The target was 16S rRNA (guanine(966)-N(2))-methyltransferase RsmD, from the Terrabacteria group.

Target sequence: MRIIAGKYRSRKLSTLEGLSTRPTLDQVKEAIFNSLGGYLVDMNILDVFGGSGALSLEAISRGARHSTILDSNFAAIEIIKKNASSLGVEEQLTIIHGTYNSILKKLIKEKYDIVFLDPPFRMKVIDELCIFLMENDMIAIGGYIVCEYPKEDIVQKDYDGYRIKLCRRYASSEILILEREN

Starting nanobody, numbered sequentially along the chain: QVQLVESGGGLVQAGGSLRLSCAASGSISGFAGMGWYRQAPGKERELVAAILSDGSTIYADSVKGRFTISRDNAKNTVYLQMNSLKPEDTAVYYCNFGQRIRYDSGSVLQRYWGKGTPVTVSS

Structure prediction before any mutation:
Amino acid sequence: MRIIAGKYRSRKLSTLEGLSTRPTLDQVKEAIFNSLGGYLVDMNILDVFGGSGALSLEAISRGARHSTILDSNFAAIEIIKKNASSLGVEEQLTIIHGTYNSILKKLIKEKYDIVFLDPPFRMKVIDELCIFLMENDMIAIGGYIVCEYPKEDIVQKDYDGYRIKLCRRYASSEILILEREN
Amino acid sequence: QVQLVESGGGLVQAGGSLRLSCAASGSISGFAGMGWYRQAPGKERELVAAILSDGSTIYADSVKGRFTISRDNAKNTVYLQMNSLKPEDTAVYYCNFGQRIRYDSGSVLQRYWGKGTPVTVSS
Repeated sequence: MRIIAGKYRSRKLSTLEGLSTRPTLDQVKEAIFNSLGGYLVDMNILDVFGGSGALSLEAISRGARHSTILDSNFAAIEIIKKNASSLGVEEQLTIIHGTYNSILKKLIKEKYDIVFLDPPFRMKVIDELCIFLMENDMIAIGGYIVCEYPKEDIVQKDYDGYRIKLCRRYASSEILILEREN
Repeated sequence: QVQLVESGGGLVQAGGSLRLSCAASGSISGFAGMGWYRQAPGKERELVAAILSDGSTIYADSVKGRFTISRDNAKNTVYLQMNSLKPEDTAVYYCNFGQRIRYDSGSVLQRYWGKGTPVTVSS
């Protein structure tokens, strides 16, 4: 797994036990960030299922100001910290160990420019989380919700005040990017 | 309200130089990045260069070493020095200004765009 563009281009990231070896993941990440405009100047990010921190650290590399990263898996939290230290970006991250539903309730007063929703494929929580973020006004106007899920899943895409920026299928997954218009 | 005034575009021969300027005015509260994007006909708007709120800079790979972004904080003005221009640099150049508005419940990034200044680089 590597950073594709920006300040830390080509830097390698540690992953959970080497699981990220597939070229399709890099292709998907590149498509996400290209659809977001390539660079994320001074944006605030929420990464609900952090994993190795790959999405957050790519965003930081592309000019994002800060990312709040959640993960319930302690091994993932340690990998995120290791990767942040390797890049020297610890001060741009808030790394929280905990379940998404408990932590998100504590964040309802915050607004984000981008929220990443990349849960483990077995967790069918995309609709629930989109509704939570929208009902609690956690997305800035012009901001995005970025979702990745198995391409076989049926996911709600029509929300008042949001448009579909991207909906694209890949080998195993579908990417949905919703943009807040108002 | 923030207004942006761009200047410095025009027609130039390949290998030449131009200096773009963008001044932000109005109700400015929280600087959150300022820079330049460009859009060639039939292409998407792309970042050229930006100065972030921490003073660091970012450049598109296609312009590194040729373009230099700078900022006059006192005037809320950003400049783009464009050297060694190529025909591929032909585009409309748009200034972007970001400000972060703080509320009791958090903050929101507001973005403003200039009307654009055309740059044509002839071979």

All structures and binding effects described here were predicted by computer, not measured in a laboratory.

## Mutant 1: Y59D/G106R

The binder's Y59, in CDR2, grazed the target's Y39, while G106, in CDR3, grazed its K109 and E110. The pair of swaps was a predicted gain for binding and became the working design. D59 still only brushed Y39, and R106 lay near the target's like-charged K111, so the contacts did not explain the gain.

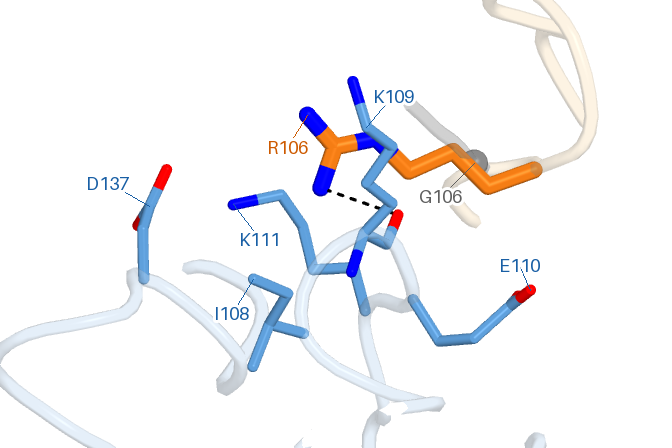
G106R near target K109, E110 and K111, with the old side chain gray, the new one orange and target residues blue. Each close-up shows one of several predicted models, with close polar atoms joined by dashes; the text follows the consensus of the predictions, so the two can differ.

## Mutant 2: A32R/R106D

The binder's A32, in CDR1, rested against the target's D42, and R106 lay near its K111. For this mutant, the modelled interface bound far worse. No reliable pose emerged. Both swaps offered opposite charges to their neighbors, but arginine may have been too large for alanine's place.

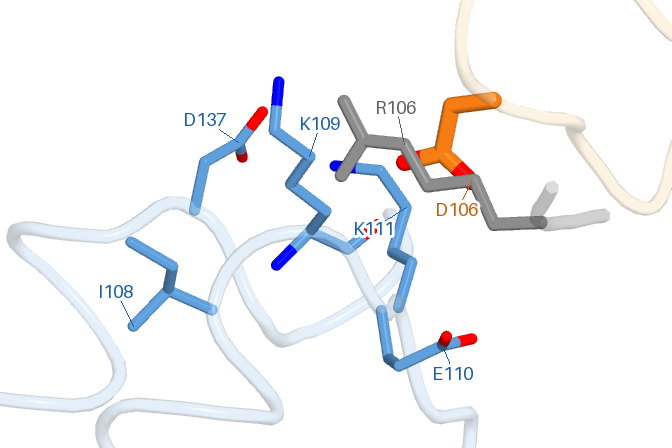
R106D overlaid on the earlier pose, near target K109, K111 and D137.

## Mutant 3: L52N/I58M/D59F

In CDR2, L52 lay against the target's V41 and G63, I58 met its Y39 and R62, and D59 brushed Y39. With these swaps in place, predicted binding fell sharply. The complex could not be modelled confidently. Polar asparagine may have suited the nonpolar V41 poorly, though no swap was tested alone.

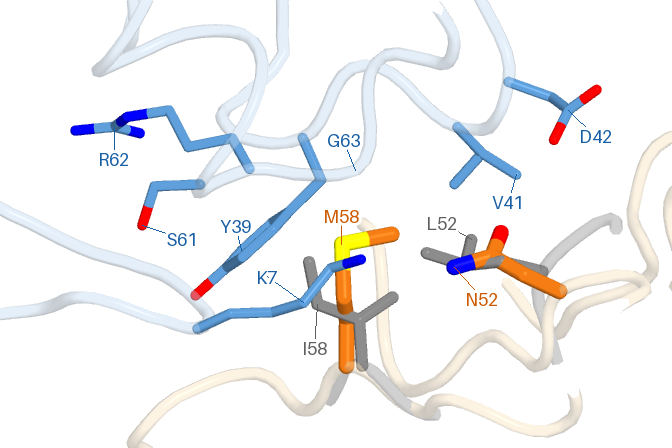
I58M and L52N overlaid on the earlier pose, near target Y39, V41, R62 and G63.

## Mutant 4: A32K/V108F/R111K

The binder's A32 touched the target's D42, V108 had no lasting partner, and R111 hydrogen-bonded to the backbone of target V41. In simulations, the mutant was predicted to bind far less favorably than the working design. Its placement was uncertain. A long side chain at 32 was again a suspect, as was losing arginine's hydrogen bond.

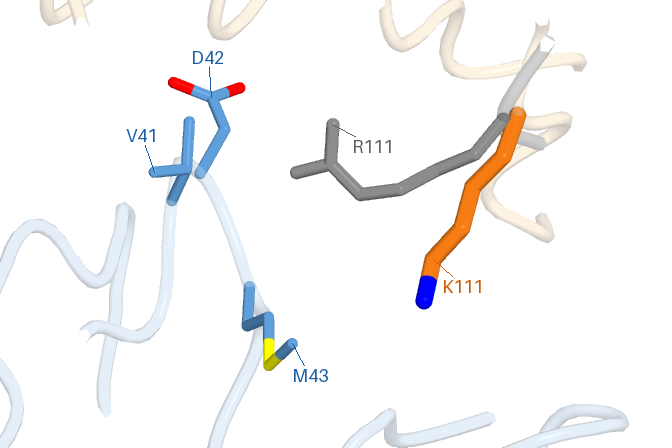
R111K overlaid on the earlier pose, near target V41, D42 and M43.

## Mutant 5: A32S/G33S

In CDR1, A32 contacted the target's D42, and G33 skimmed its V41 and D42. These swaps were a computed gain for binding and were carried forward. S32 hydrogen-bonded to D42 and S33 settled against it. The binder's L47 also reached V41 and its L109 reached D42, although S53 lost its bond to D42. Serine probably suited this spot by supplying a hydroxyl for the carboxylate with little added bulk.

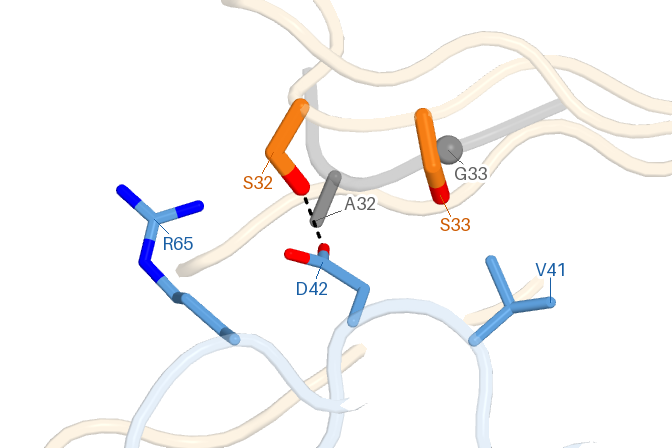
A32S and G33S beside target V41, D42 and R65.

## Mutant 6: I58L/L109D

The binder's I58 lay against the target's K7, Y39 and G63, and L109 against its D42. The mutant's interface was predicted to bind worse. L58 kept only Y39, and D109 sat near the target's D113. The binder's S32 and S33 lost their hold on D42, while S53 bonded to it again. Charge repulsion and reduced packing were both plausible causes.

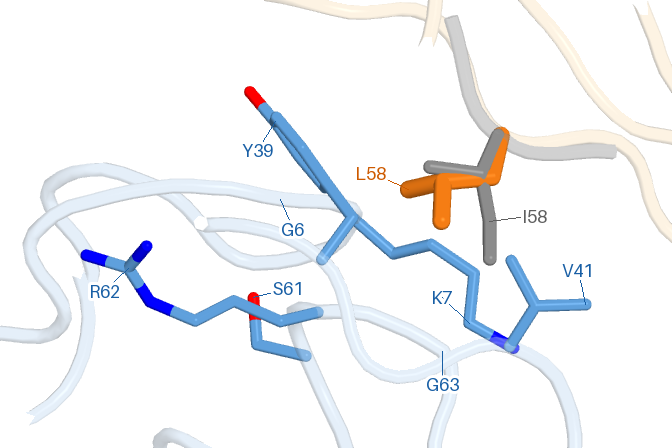
I58L near target K7, Y39 and G63.

## Mutant 7: I58V/R100N

The binder's I58 touched the target's K7, Y39 and G63. R100, in CDR3, formed a salt bridge with the target's D113, bonded to its D42 backbone and lay against its like-charged R65. With both swaps in place, computed binding dropped steeply. No dependable pose was found. Neutral asparagine could not form a salt bridge and valine offered less packing surface, so either may have contributed.

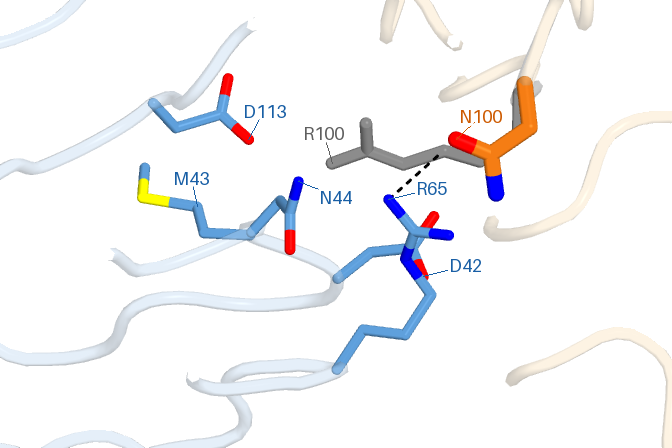
R100N near target D42, R65 and D113.

## Mutant 8: L52T/R106K

In the working design's model, L52 only skimmed the target's K7, V41, D42 and G63. R106 now hydrogen-bonded to the backbones of target I108, K109, N136 and D137, lay against K109 and K111, and made a salt bridge with D137. The mutant was computed to bind much less favorably than the working design. K106 merely rested on E110 and K111, T52 grazed V41, and the binder's L47 lost V41. Weaker nonpolar cover of V41 may have mattered, alongside the lost bonds.

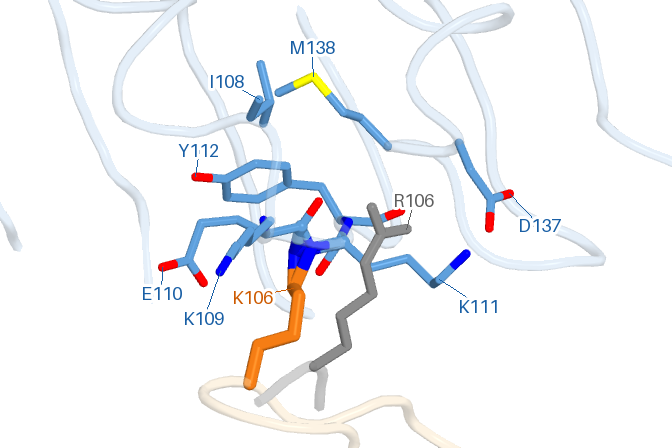
R106K near target E110, K111 and D137.

## Mutant 9: R106K/R111N

The binder's R106 held its bonds around the target's D137, and R111 bonded to the target's V41 backbone. Together the swaps were a large predicted loss for binding. K106 kept the D137 salt bridge but no backbone bonds, N111 found no stable partner, and the binder's S33 left D42. Asparagine was probably too short to reach V41.

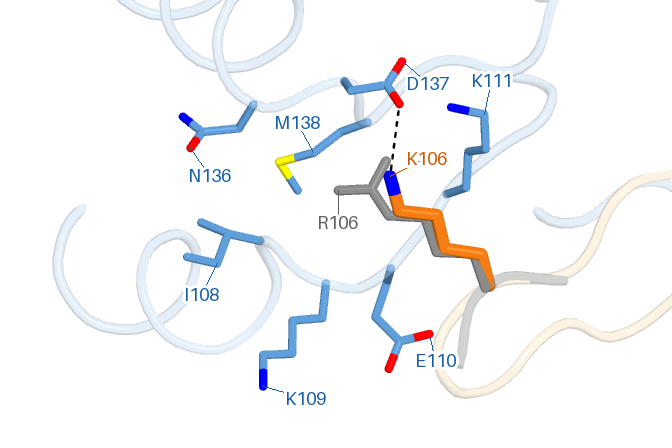
R106K near target K109, K111 and D137.

## Mutant 10: S53I/R106N

The binder's S53, in CDR2, brushed the target's R65, and R106 was bonded around its D137. For this mutant, the modelled interface bound about the same, and the swaps were not kept. I53 made no lasting contact. N106 rested on the target's E110 and K111, and the binder's V108 gained K111. Arginine's many bonds thus appeared dispensable, suggesting that other swaps had weighed heavily in mutants 8 and 9.

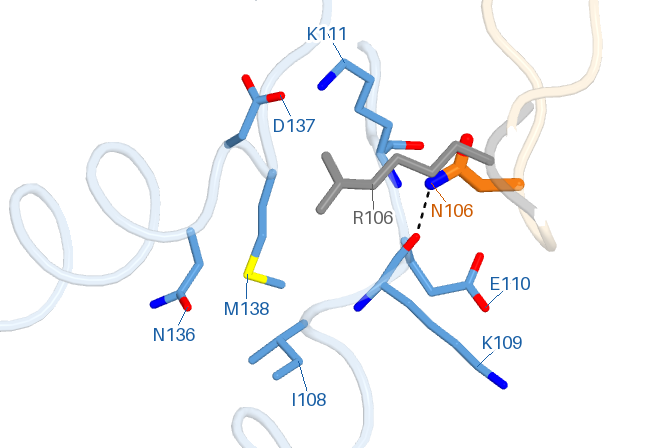
R106N near target E110, K111 and D137.

## Mutant 11: A50L/S56Q/R111F

The binder's A50 sat against the target's V41, S56 hydrogen-bonded to its K7, and R111 bonded to the V41 backbone. With these swaps in place, expected binding fell heavily. The model gave no trustworthy pose. Leucine may have crowded V41, and phenylalanine's ring could not replace arginine's hydrogen bond.

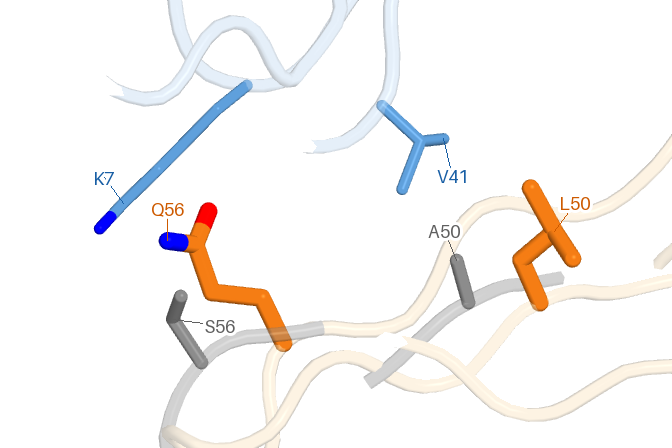
A50L and S56Q near target V41 and K7.

## Mutant 12: S33G/D59Y/R106G

The binder's S33 touched the target's D42, D59 grazed its Y39, and R106 was bonded around its D137. In simulations, restoring the three starting residues gave far less favorable predicted binding than the working design. No pose was convincing. The result suggested that the earlier swaps mattered collectively, without singling one out.

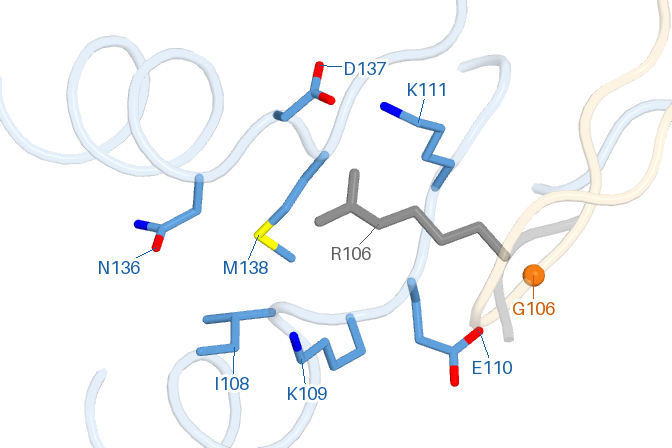
R106G near target K109, K111 and D137.

## Mutant 13: S56T/S105L/R106M

The binder's S56 bonded to the target's K7, S105 skimmed its K109 and E110, and R106 was bonded around its D137. These swaps were a predicted non-event for binding and were set aside. The pose shifted: L105 and M106 both made backbone hydrogen bonds with target E110, M106 also touched H66 and Y112, and the binder's E44 formed a salt bridge with target K165. These gains apparently offset the lost bonds to K7, V41 and D137.

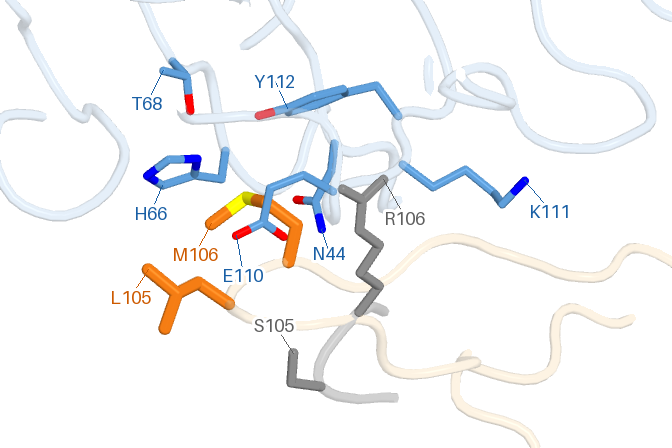
R106M and S105L near target H66, E110 and Y112, with the old binder overlaid on the new pose.

## Mutant 14: A50Y/R106H

The binder's A50 lay against the target's V41, and R106 was bonded around its D137. The mutant's computed interface bound far worse. The binder could not be placed reliably. Since 106 had accepted asparagine and methionine, the bulky tyrosine beside V41 was the likelier cause.

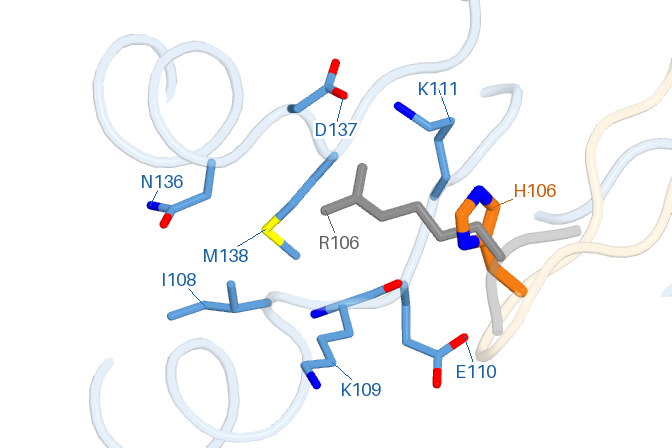
R106H near target K109, K111 and D137.

## Mutant 15: I28T/S105G/R106K

The binder's I28, in CDR1, had no lasting target contact, S105 skimmed the target's K109 and E110, and R106 was bonded around its D137. With these swaps in place, predicted binding rose, and this became the working design. T28 remained out of contact and G105 grazed K109. K106 bonded to the backbones of target I108, N136 and D137 and lay along K109, E110 and K111, while the binder's V108 gained K111. Glycine's flexibility may have helped seat the lysine, which had made no such backbone bonds in mutants 8 and 9.

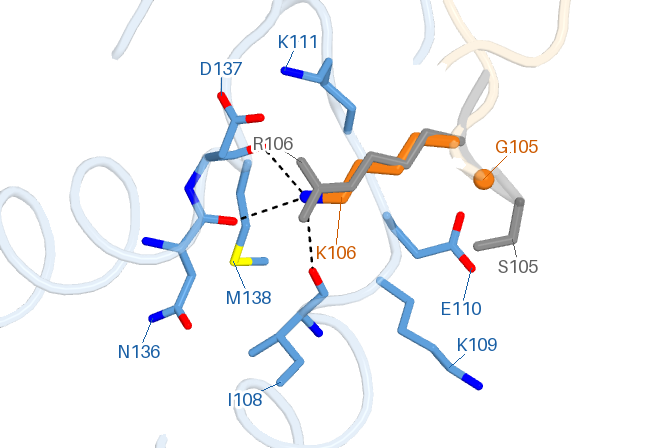
R106K and S105G near target I108, K109, N136 and D137.

## Mutant 16: L52T/K106R

The binder's L52 rested on the target's V41 and G63, and K106 bonded to its I108, N136 and D137 backbones. The mutant was predicted to bind less favorably than the working design. T52 had no stable contact, and the binder's S56 lost its bond to K7. R106 kept the I108 and D137 bonds and added a D137 salt bridge. As L52T had lost ground with either basic residue at 106, the missing leucine packing was the likelier cause.

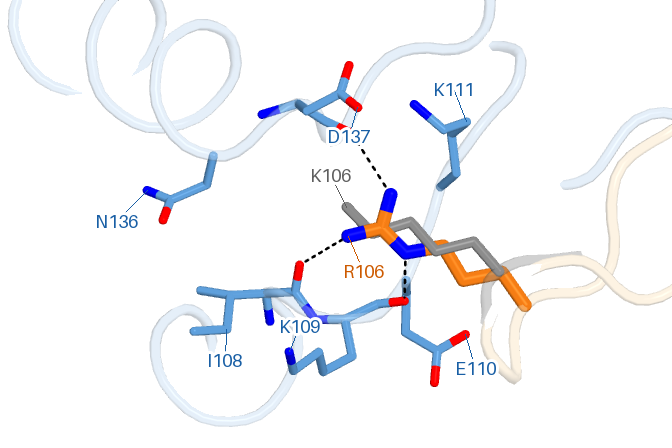
K106R near target I108, K111 and D137.

## What the predictions favored

Mutant 15 was the best design, carrying I28T/A32S/G33S/Y59D/S105G/G106K relative to the start. It was predicted to bind far better than the starting nanobody, with moderate confidence in its interface.

Final sequence: QVQLVESGGGLVQAGGSLRLSCAASGSTSGFSSMGWYRQAPGKERELVAAILSDGSTIDADSVKGRFTISRDNAKNTVYLQMNSLKPEDTAVYYCNFGQRIRYDGKSVLQRYWGKGTPVTVSS

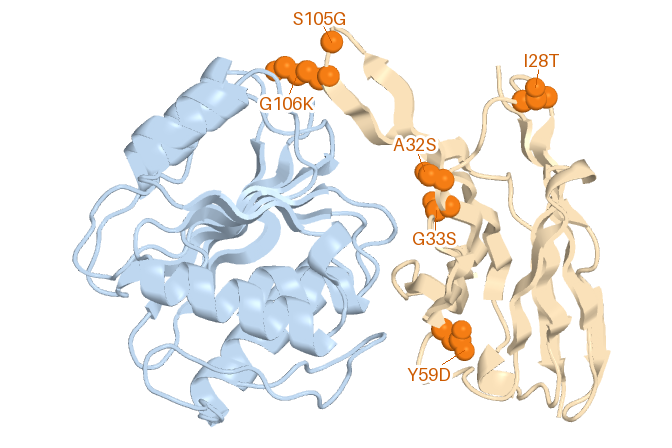
The whole final complex, with the target pale blue, the binder pale orange and side chains that differ from the start as orange spheres.

The predictions favored a binder built around the target's Y39, V41 and D42. Nonpolar L47, A50, L52 and I58 covered Y39 and V41, while small serines at 32 and 33 and the leucine at 109 met D42. Long arginines at 100 and 111 reached the target's backbone, with R100 also pairing with its D113. At the edge, the binder's D54 and D61 formed salt bridges with the target's K7 and R9. Position 106 was more tolerant, doing best as lysine beside G105, where it bonded to the target's backbone around D137.

The predictions disfavored mutants with large side chains at 32 or 50, polar ones at 52, an acid at 109, or replacements for I58, R100 or R111. Because swaps always came in groups, each of these preferences remained an inference.